Engineer: What surface of the target does the binder cover?

Analyst: A patch of strands and neighbouring helices toward the N-terminal end of a Crp/Fnr family transcriptional regulator from Cytophagia. Nothing here comes from an assay: structures and binding effects are all model predictions.

Engineer: The target sequence is MPFVKILDSYAQLSESCQNELRKRAHKIMCRQGGQLLAPGEPNQHLFMVEKGLLRVFHQSDEEPDAPTREITSWFVPEGHLAVSAVGFFSQLPADEYIEAIEDSIVYKLSHADLEILYQQYPELNAVARAVMEQYIKSQQFRLRLLTYKNVLQRYRYFLSQYPGIGKRVSLRLIATCLDVEYHHLSRVRKEL

The 64-residue starting minibinder is MELTPVEQALLEMFLADPDFDPDDEDSPTYKKFYAQEGLDITVERIDELFAEYMAKRAARRAAQ

A model of the two together, with the target as the first chain:
């Protein structure tokens, strides 16, 4: 999905605004397993997915000596933005990972460049509103998913909200999003 | 146009594939482009690089 088409899916922008975004956005290639953001790093960029699939996750901080586990907040497919939102908007060090789970092409744009562009192109506020609406919907999806007590219900709900994701994401990674043990999910899935 | 060594290597890779299409993300040459770890280039610069590729391809075809 080309850079201009991704932007146009959120809000219609002037050609001048699109050209300025093209001058400031960087296109990067990220191999499967590559990290775009890790905890403690400067949280300076948002990412737009042209091709591939990202996830945003953190590791548990329960007990200092306990084994850590991964907790996936959401998956970010083509045409969507990935950001570690709290730290990005407050310009705090990252507390999450952003990782490619497929070979991916992404565009990155800095917070500093966004602040410049907001002053020059007020129409970018429509993009920001659409992105925040998408983020809120994603968070509500996650909250509802976690209210289901039955693992099969969580899995079915997850699949309904991520069409085609079962062919792209391992069951082990899906389990980290459902907050269930892999072996439990594996057993339940086989009974479908 | 002035090219960095990385950009020159990318252009040579594009030109080596007679069927390369910058608009076909599934092509073998486009996949080789993905494999360039650490590539960090502006959208405008990539567009300039593809324009240079198209110009050189046209010139090579006209000379044949």
């Amino acid at each position: 999905m080309p850079f201009v088409k991704i932007l146009d899916s959120y809000a219609q922008l002037s050609e001048s605004c699109q050209n300025e975004l093209r001058k400031r956005a960087h296109k990067i290639m990220c191999r499967q397993g590559g990290q775009l953001l890790a905890p403690g790093e400067p949280n300076q960029h948002l990412f737009m997915v042209e091709k591939g699939l990202l996830r945003v996750f953190h590791q548990s901080d329960e007990e200092p000596d306990a084994p850590t586990r991964e907790i996936t907040s959401w998956f970010v497919p083509e045409g969507h933005l990935a950001v570690s939102a709290v730290g990005f908007f407050s310009q705090l060090p990252a507390d999450e990972y952003i990782e490619a789970i497929e070979d991916s092409i992404v565009y990155k744009l800095s917070h500093a460049d966004l602040e410049i562009l907001y002053q020059q192109y007020p129409e970018l506020n429509a993009v920001a509103r659409a992105v925040m609406e998408q983020y809120i919907k994603s968070q509500q999806f996650r909250l509802r998913l976690l209210t289901y007590k039955n693992v099969l219900q969580r899995y079915r709900y997850f699949l309904s909200q991520y069409p085609g994701i079962g062919k792209r994401v391992s069951l082990r990674l899906i389990a980290t999003c459902l907050d269930v043990e892999y072996h439990h999910l594996s057993r339940v899935r086989k009974e479908l | 146009m002035e090219l960095t060594p990385v950009e020159q290597a990318l252009l040579e890779m594009f030109l080596a594939d007679p069927d390369f299409d910058p608009d076909d993300e599934d092509s073998p040459t486009y996949k080789k482009f993905y494999a360039q770890e650490g590539l960090d280039i502006t959208v405008e610069r990539i567009d300039e690089l593809f324009a240079e590729y198209m110009a050189k391809r046209a010139a090579r075809r006209a000379a044949q």

It is our first reference, the design to beat, and has no reliable pose, so its contacts are unknown. Describe the predicted binding consequence of V43W, in the binder's third helix.

Analyst: Decline. The variant also lacks a reliable pose, so contacts cannot tell us whether tryptophan's bulk is responsible.

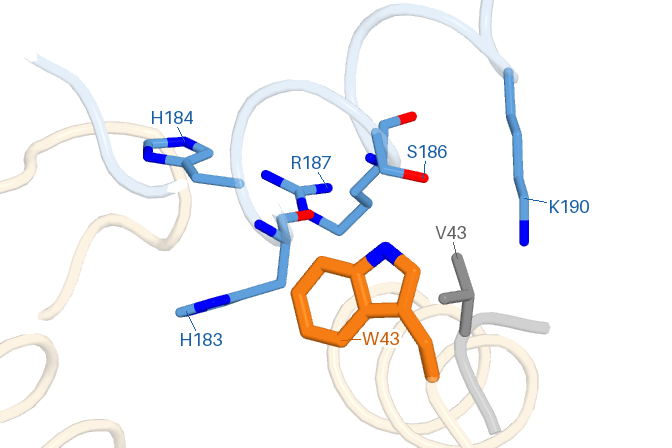
V43W near target H183, H184 and R187, with the old binder overlaid on the new pose; the old side chain is gray, the new one orange and target residues blue. The close-ups each come from a single predicted structure, whose polar contacts are dashed; some don't hold up in repeat predictions, and the text doesn't count them.

Engineer: Could E44T, next along that helix, weaken the interaction?

Analyst: Yes, the prediction is that it does. Threonine removes a charge and suits helices less well, but without a dependable pose the cause stays open.

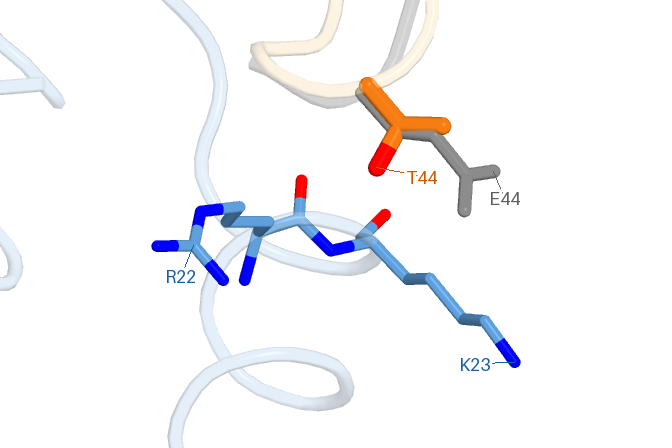
E44T with target R22 and K23.

Engineer: D26N+E37R+I41G changes two loop residues and a strand residue, none with known partners. Does it reduce affinity?

Analyst: Yes, it reduces predicted affinity. No clear pose emerges, and the three mutations cannot be judged separately.

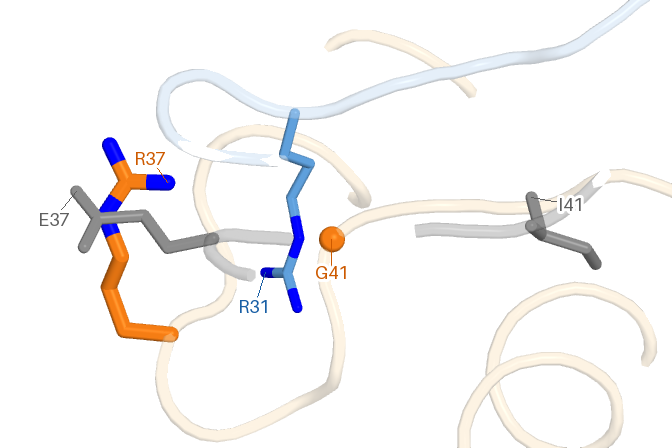
E37R and I41G with target R31, the old binder overlaid on the new pose.

Engineer: Is binding impaired by T42I, in the same unplaced strand?

Analyst: Yes, impaired in the model. Isoleucine replaces a hydroxyl with more hydrocarbon, but there are no trustworthy contacts to explain the loss.

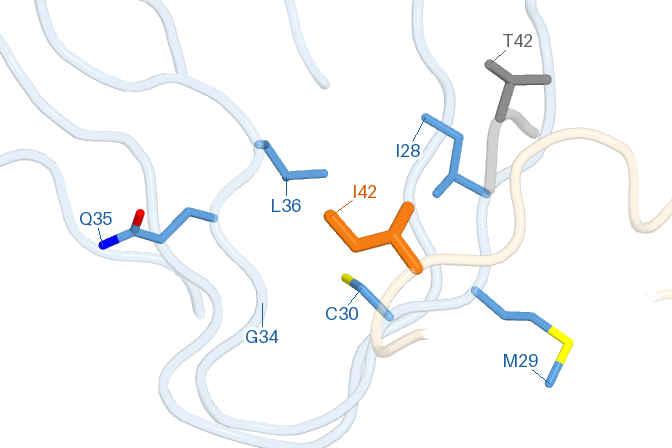
T42I near target I28, M29 and Q35, the old binder overlaid on the new pose.

Engineer: What is your best estimate for E44K, which reverses that helix residue's charge?

Analyst: It preserves binding, by this estimate, with the pose still uncertain. Since threonine fares worse, a long, helix-friendly side chain may matter more than charge. The starting design remains the reference.

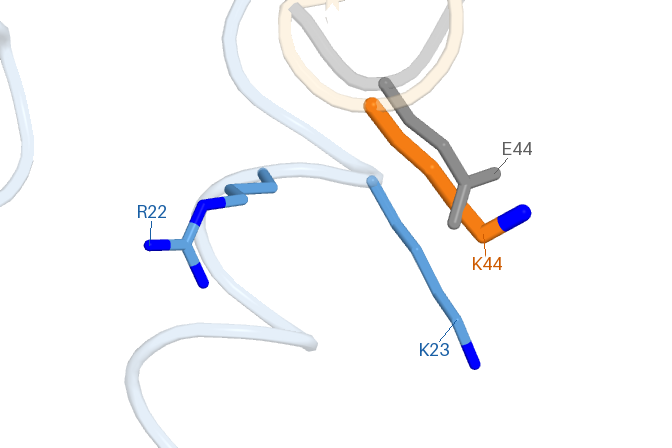
E44K with target R22 and K23.

Engineer: If L39I were made, in the loop before the strand and again without known contacts, would you call the result a stronger or weaker binder?

Analyst: Stronger, as predicted, and it becomes the reference. A pose appears, with I39 just grazing target K27, I28 and M29. Such light contact explains little, though branching nearer the backbone may alter the loop's shape.

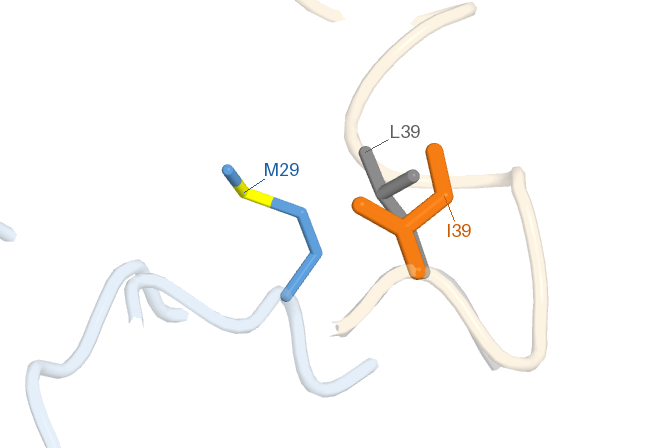
L39I with target M29.

Engineer: Next is A9E+Y34D+I39L. In the first helix, A9 has no steady partner. In the second, Y34 rests on target M29 and I105, while I39 makes those light contacts. The predicted consequence?

Analyst: Improvement. It is large, and all three mutations carry forward. D34 forms a salt bridge with target K27 and keeps contact with I105, despite lying near the like charge of E50. L39 packs against K27 and makes a backbone hydrogen bond to M29, while E9 has no steady partner.

Elsewhere, binder F33 settles against K27, and binder E25 leaves target E50 and K51 for P2 and a salt bridge with K5. Binder D26 loses its salt bridge to K51. Pairing aspartate with K27 plausibly anchors this arrangement, but no mutation is isolated here.

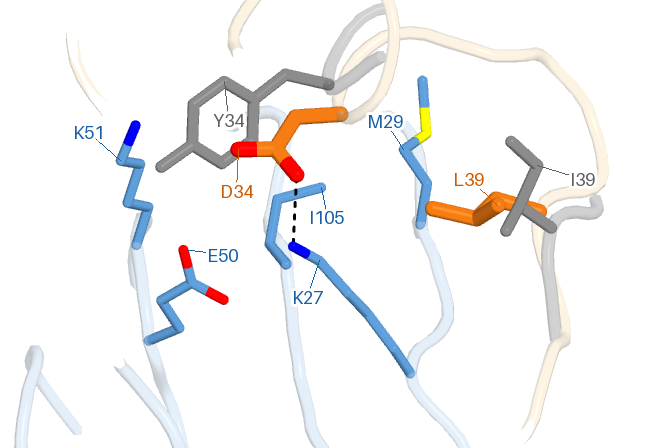
Y34D and I39L with target K27, M29, E50 and I105, the old binder overlaid on the new pose.

Engineer: Binder F33, D34 and L39 now all meet target K27. Could F33W+D34H+L39W weaken the interaction?

Analyst: Yes, it likely weakens it greatly. W33 only brushes K27, H34 offers a hydrogen bond in place of the salt bridge, and W39 spreads over target K27, I28 and M29. Binder E25 loses P2 and K5 and returns near E50. Added bulk and lost charge pairing could both contribute, and new contacts to target H26 and R31 apparently do not compensate.

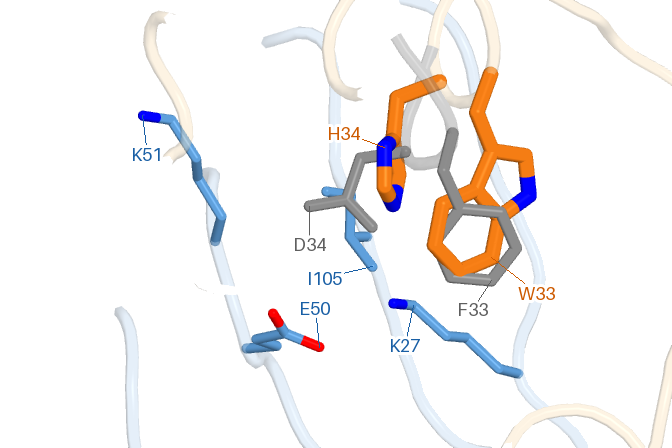
D34H and F33W with target K27, E50, K51 and I105.

Engineer: Binder A35 grazes target M29, I41 makes a backbone hydrogen bond with K27, and D47, in the third helix, forms a salt bridge with R22. Does A35M+I41L+D47Q reduce affinity?

Analyst: Yes, predicted affinity falls sharply, and no reliable pose remains. Glutamine cannot keep the salt bridge, and leucine favors strands less than isoleucine, but the blame cannot be divided among the three.

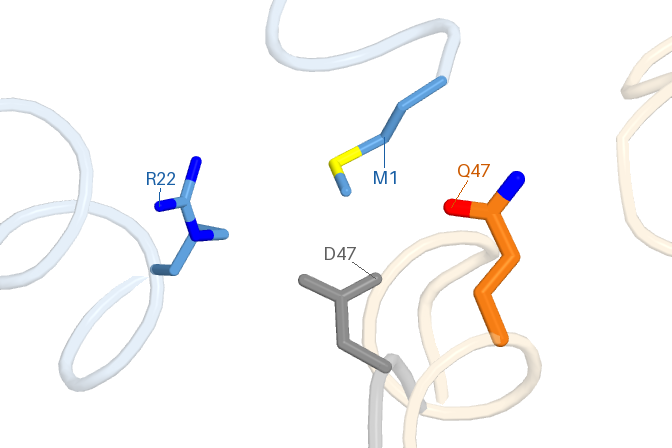
D47Q with target M1 and R22, the variant overlaid on the earlier design's pose.

Engineer: Is binding impaired by L39W alone, replacing the leucine that contacts target K27 and M29?

Analyst: Yes, severely impaired in the prediction, and the pose becomes uncertain. Both variants with W39 fare badly, while leucine and isoleucine each allow a defined pose, suggesting that this loop prefers a medium aliphatic side chain.

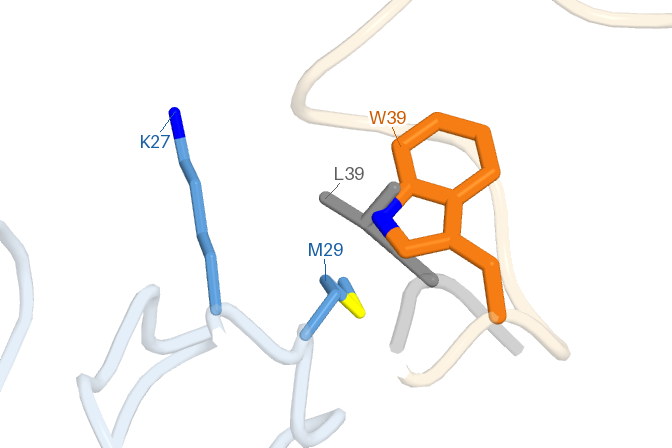
L39W with target K27 and M29.

Engineer: What is your estimate for A35P, at the second-helix alanine that lightly touches target M29?

Analyst: It weakens binding greatly, by this estimate, leaving no dependable pose. Proline lacks a backbone NH and may distort the helix that presents binder F33 and D34.

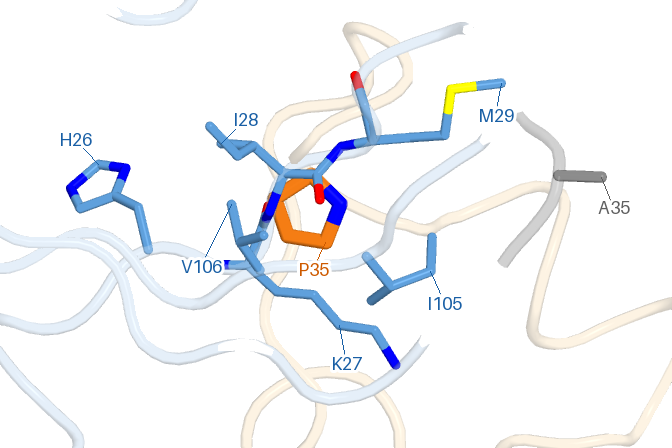
A35P near target K27, M29 and I105, the variant overlaid on the earlier design's pose.

Engineer: Binder loop residue E25 rests on target P2 and pairs with K5. Would E25V make a stronger or weaker binder?

Analyst: Stronger, the model predicts, so this is the new reference. V25 keeps the P2 contact and gives up the salt bridge. A small nonpolar group may suit the proline ring better, and exposed salt bridges often contribute little, but the contacts alone do not explain the gain.

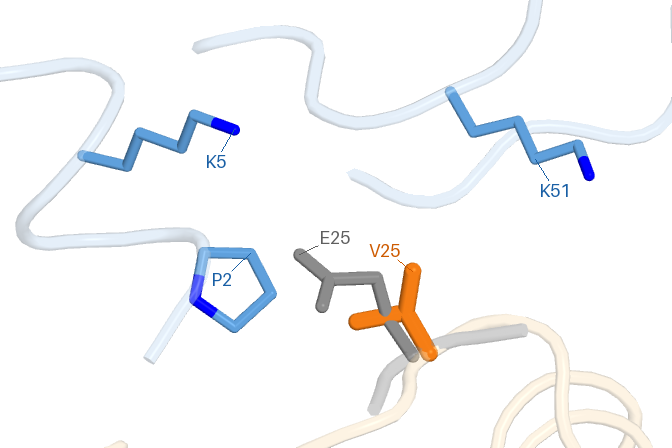
E25V with target P2, K5 and K51.

Engineer: In the binder's strand, D40 hydrogen-bonds to target H26, packs against I28 and forms a salt bridge with K108. A verdict on the predicted effect of D40S?

Analyst: Decline. Serine keeps the H26 bond but loses I28 and K108. Binder L39 shifts from target K27 to M29, and binder F33 and E37 gain packing on M29 and R31, respectively. Aspartate's charge and reach probably help hold the strand in place.

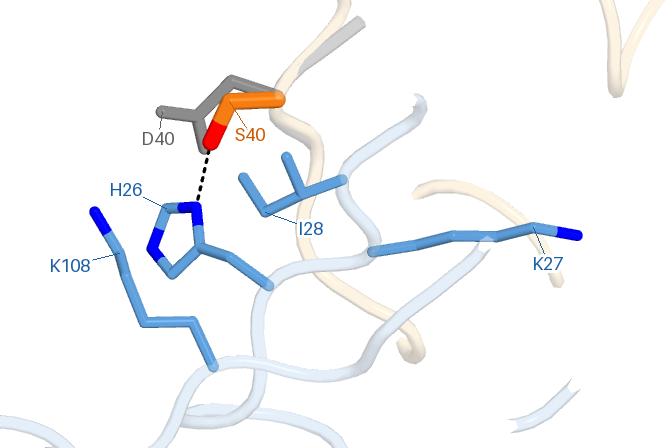
D40S with target H26, K27, I28 and K108.

Engineer: Could I41T weaken the interaction, given that I41 bonds to target K27 through its backbone?

Analyst: Yes, it is expected to weaken it greatly, and the pose is no longer reliable. Threonine could make the same backbone bond, so that contact is no explanation. Isoleucine's larger hydrophobic side chain may support the binder's own fold.

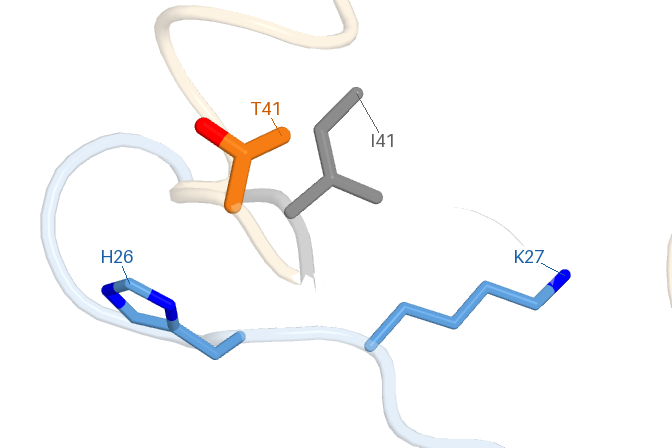
I41T with target H26 and K27, the variant overlaid on the earlier design's pose.

Engineer: Binder D34 pairs with target K27, touches I105 and sits near E50. Does D34L reduce affinity?

Analyst: Yes, it greatly reduces predicted affinity. Leucine packs on target M29 and I105, as tyrosine did, but loses the salt bridge. The binder's V25, F33 and E37 also lose their holds on P2, K27 and R31, although its D26 gains K51 and its Y30 gains K27. Designs with tyrosine, histidine or leucine here all trail their aspartate counterparts, suggesting that charge pairing outweighs repulsion from E50.

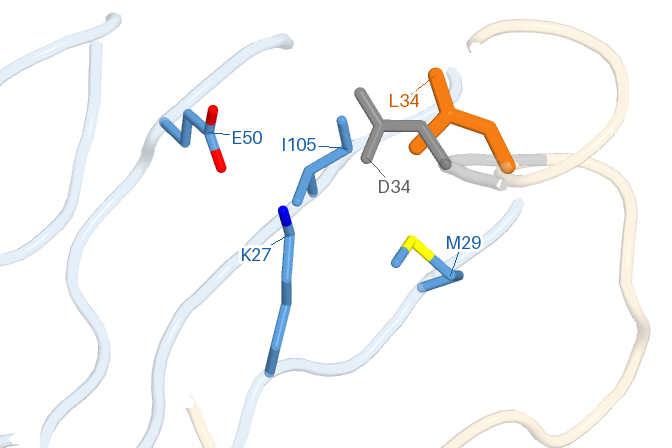
D34L with target K27, M29, E50 and I105.

Engineer: Is binding impaired by I46V, at a third-helix residue packed against target K27?

Analyst: Yes, heavily impaired in the model, with no trustworthy pose. Losing one carbon may loosen packing against K27 or within the binder.

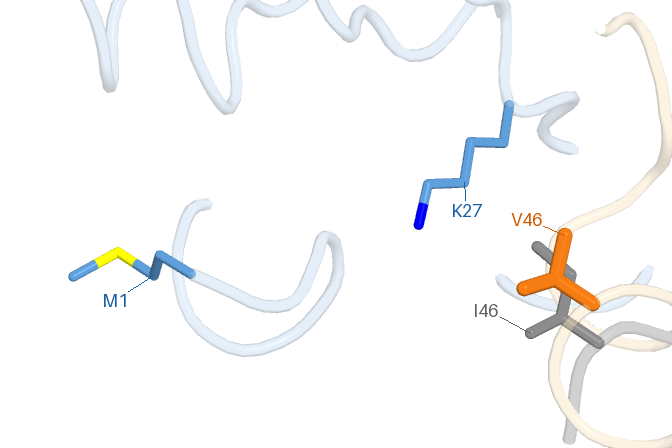
I46V with target M1 and K27.

Engineer: Which design is best overall?

Analyst: The one carrying A9E+E25V+Y34D, with position 39 back to leucine. It is predicted to bind far better than the start, with a well-defined interface. Its sequence is MELTPVEQELLEMFLADPDFDPDDVDSPTYKKFDAQEGLDITVERIDELFAEYMAKRAARRAAQ

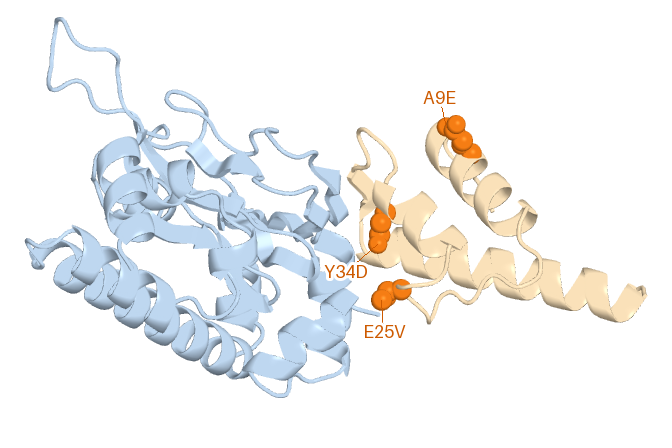
The final complex, with the target pale blue, the binder pale orange and side chains that differ from the start as orange spheres.

Engineer: What does this target want from a binder?

Analyst: The predictions favor surrounding target K27. Binder D34 meets its charge, hydrophobic F33, L39 and I46 pack against it, and I41 bonds to its backbone. Alongside, binder V43 sits against target F3, R22, A25 and Y107, E44 against R22 and K23, and T42 against H26, with V43 and E44 adding backbone hydrogen bonds.

They also favor acidic partners for the other basic residues: binder D40 for target K108, E37 for R31 and D47 for R22, though only D40 is varied alone. Beside target P2, valine does better than glutamate. On the binder, they argue against uncharged replacements at 34 or 40, proline at 35, tryptophan at 39, and shrinking the isoleucines at 41 and 46.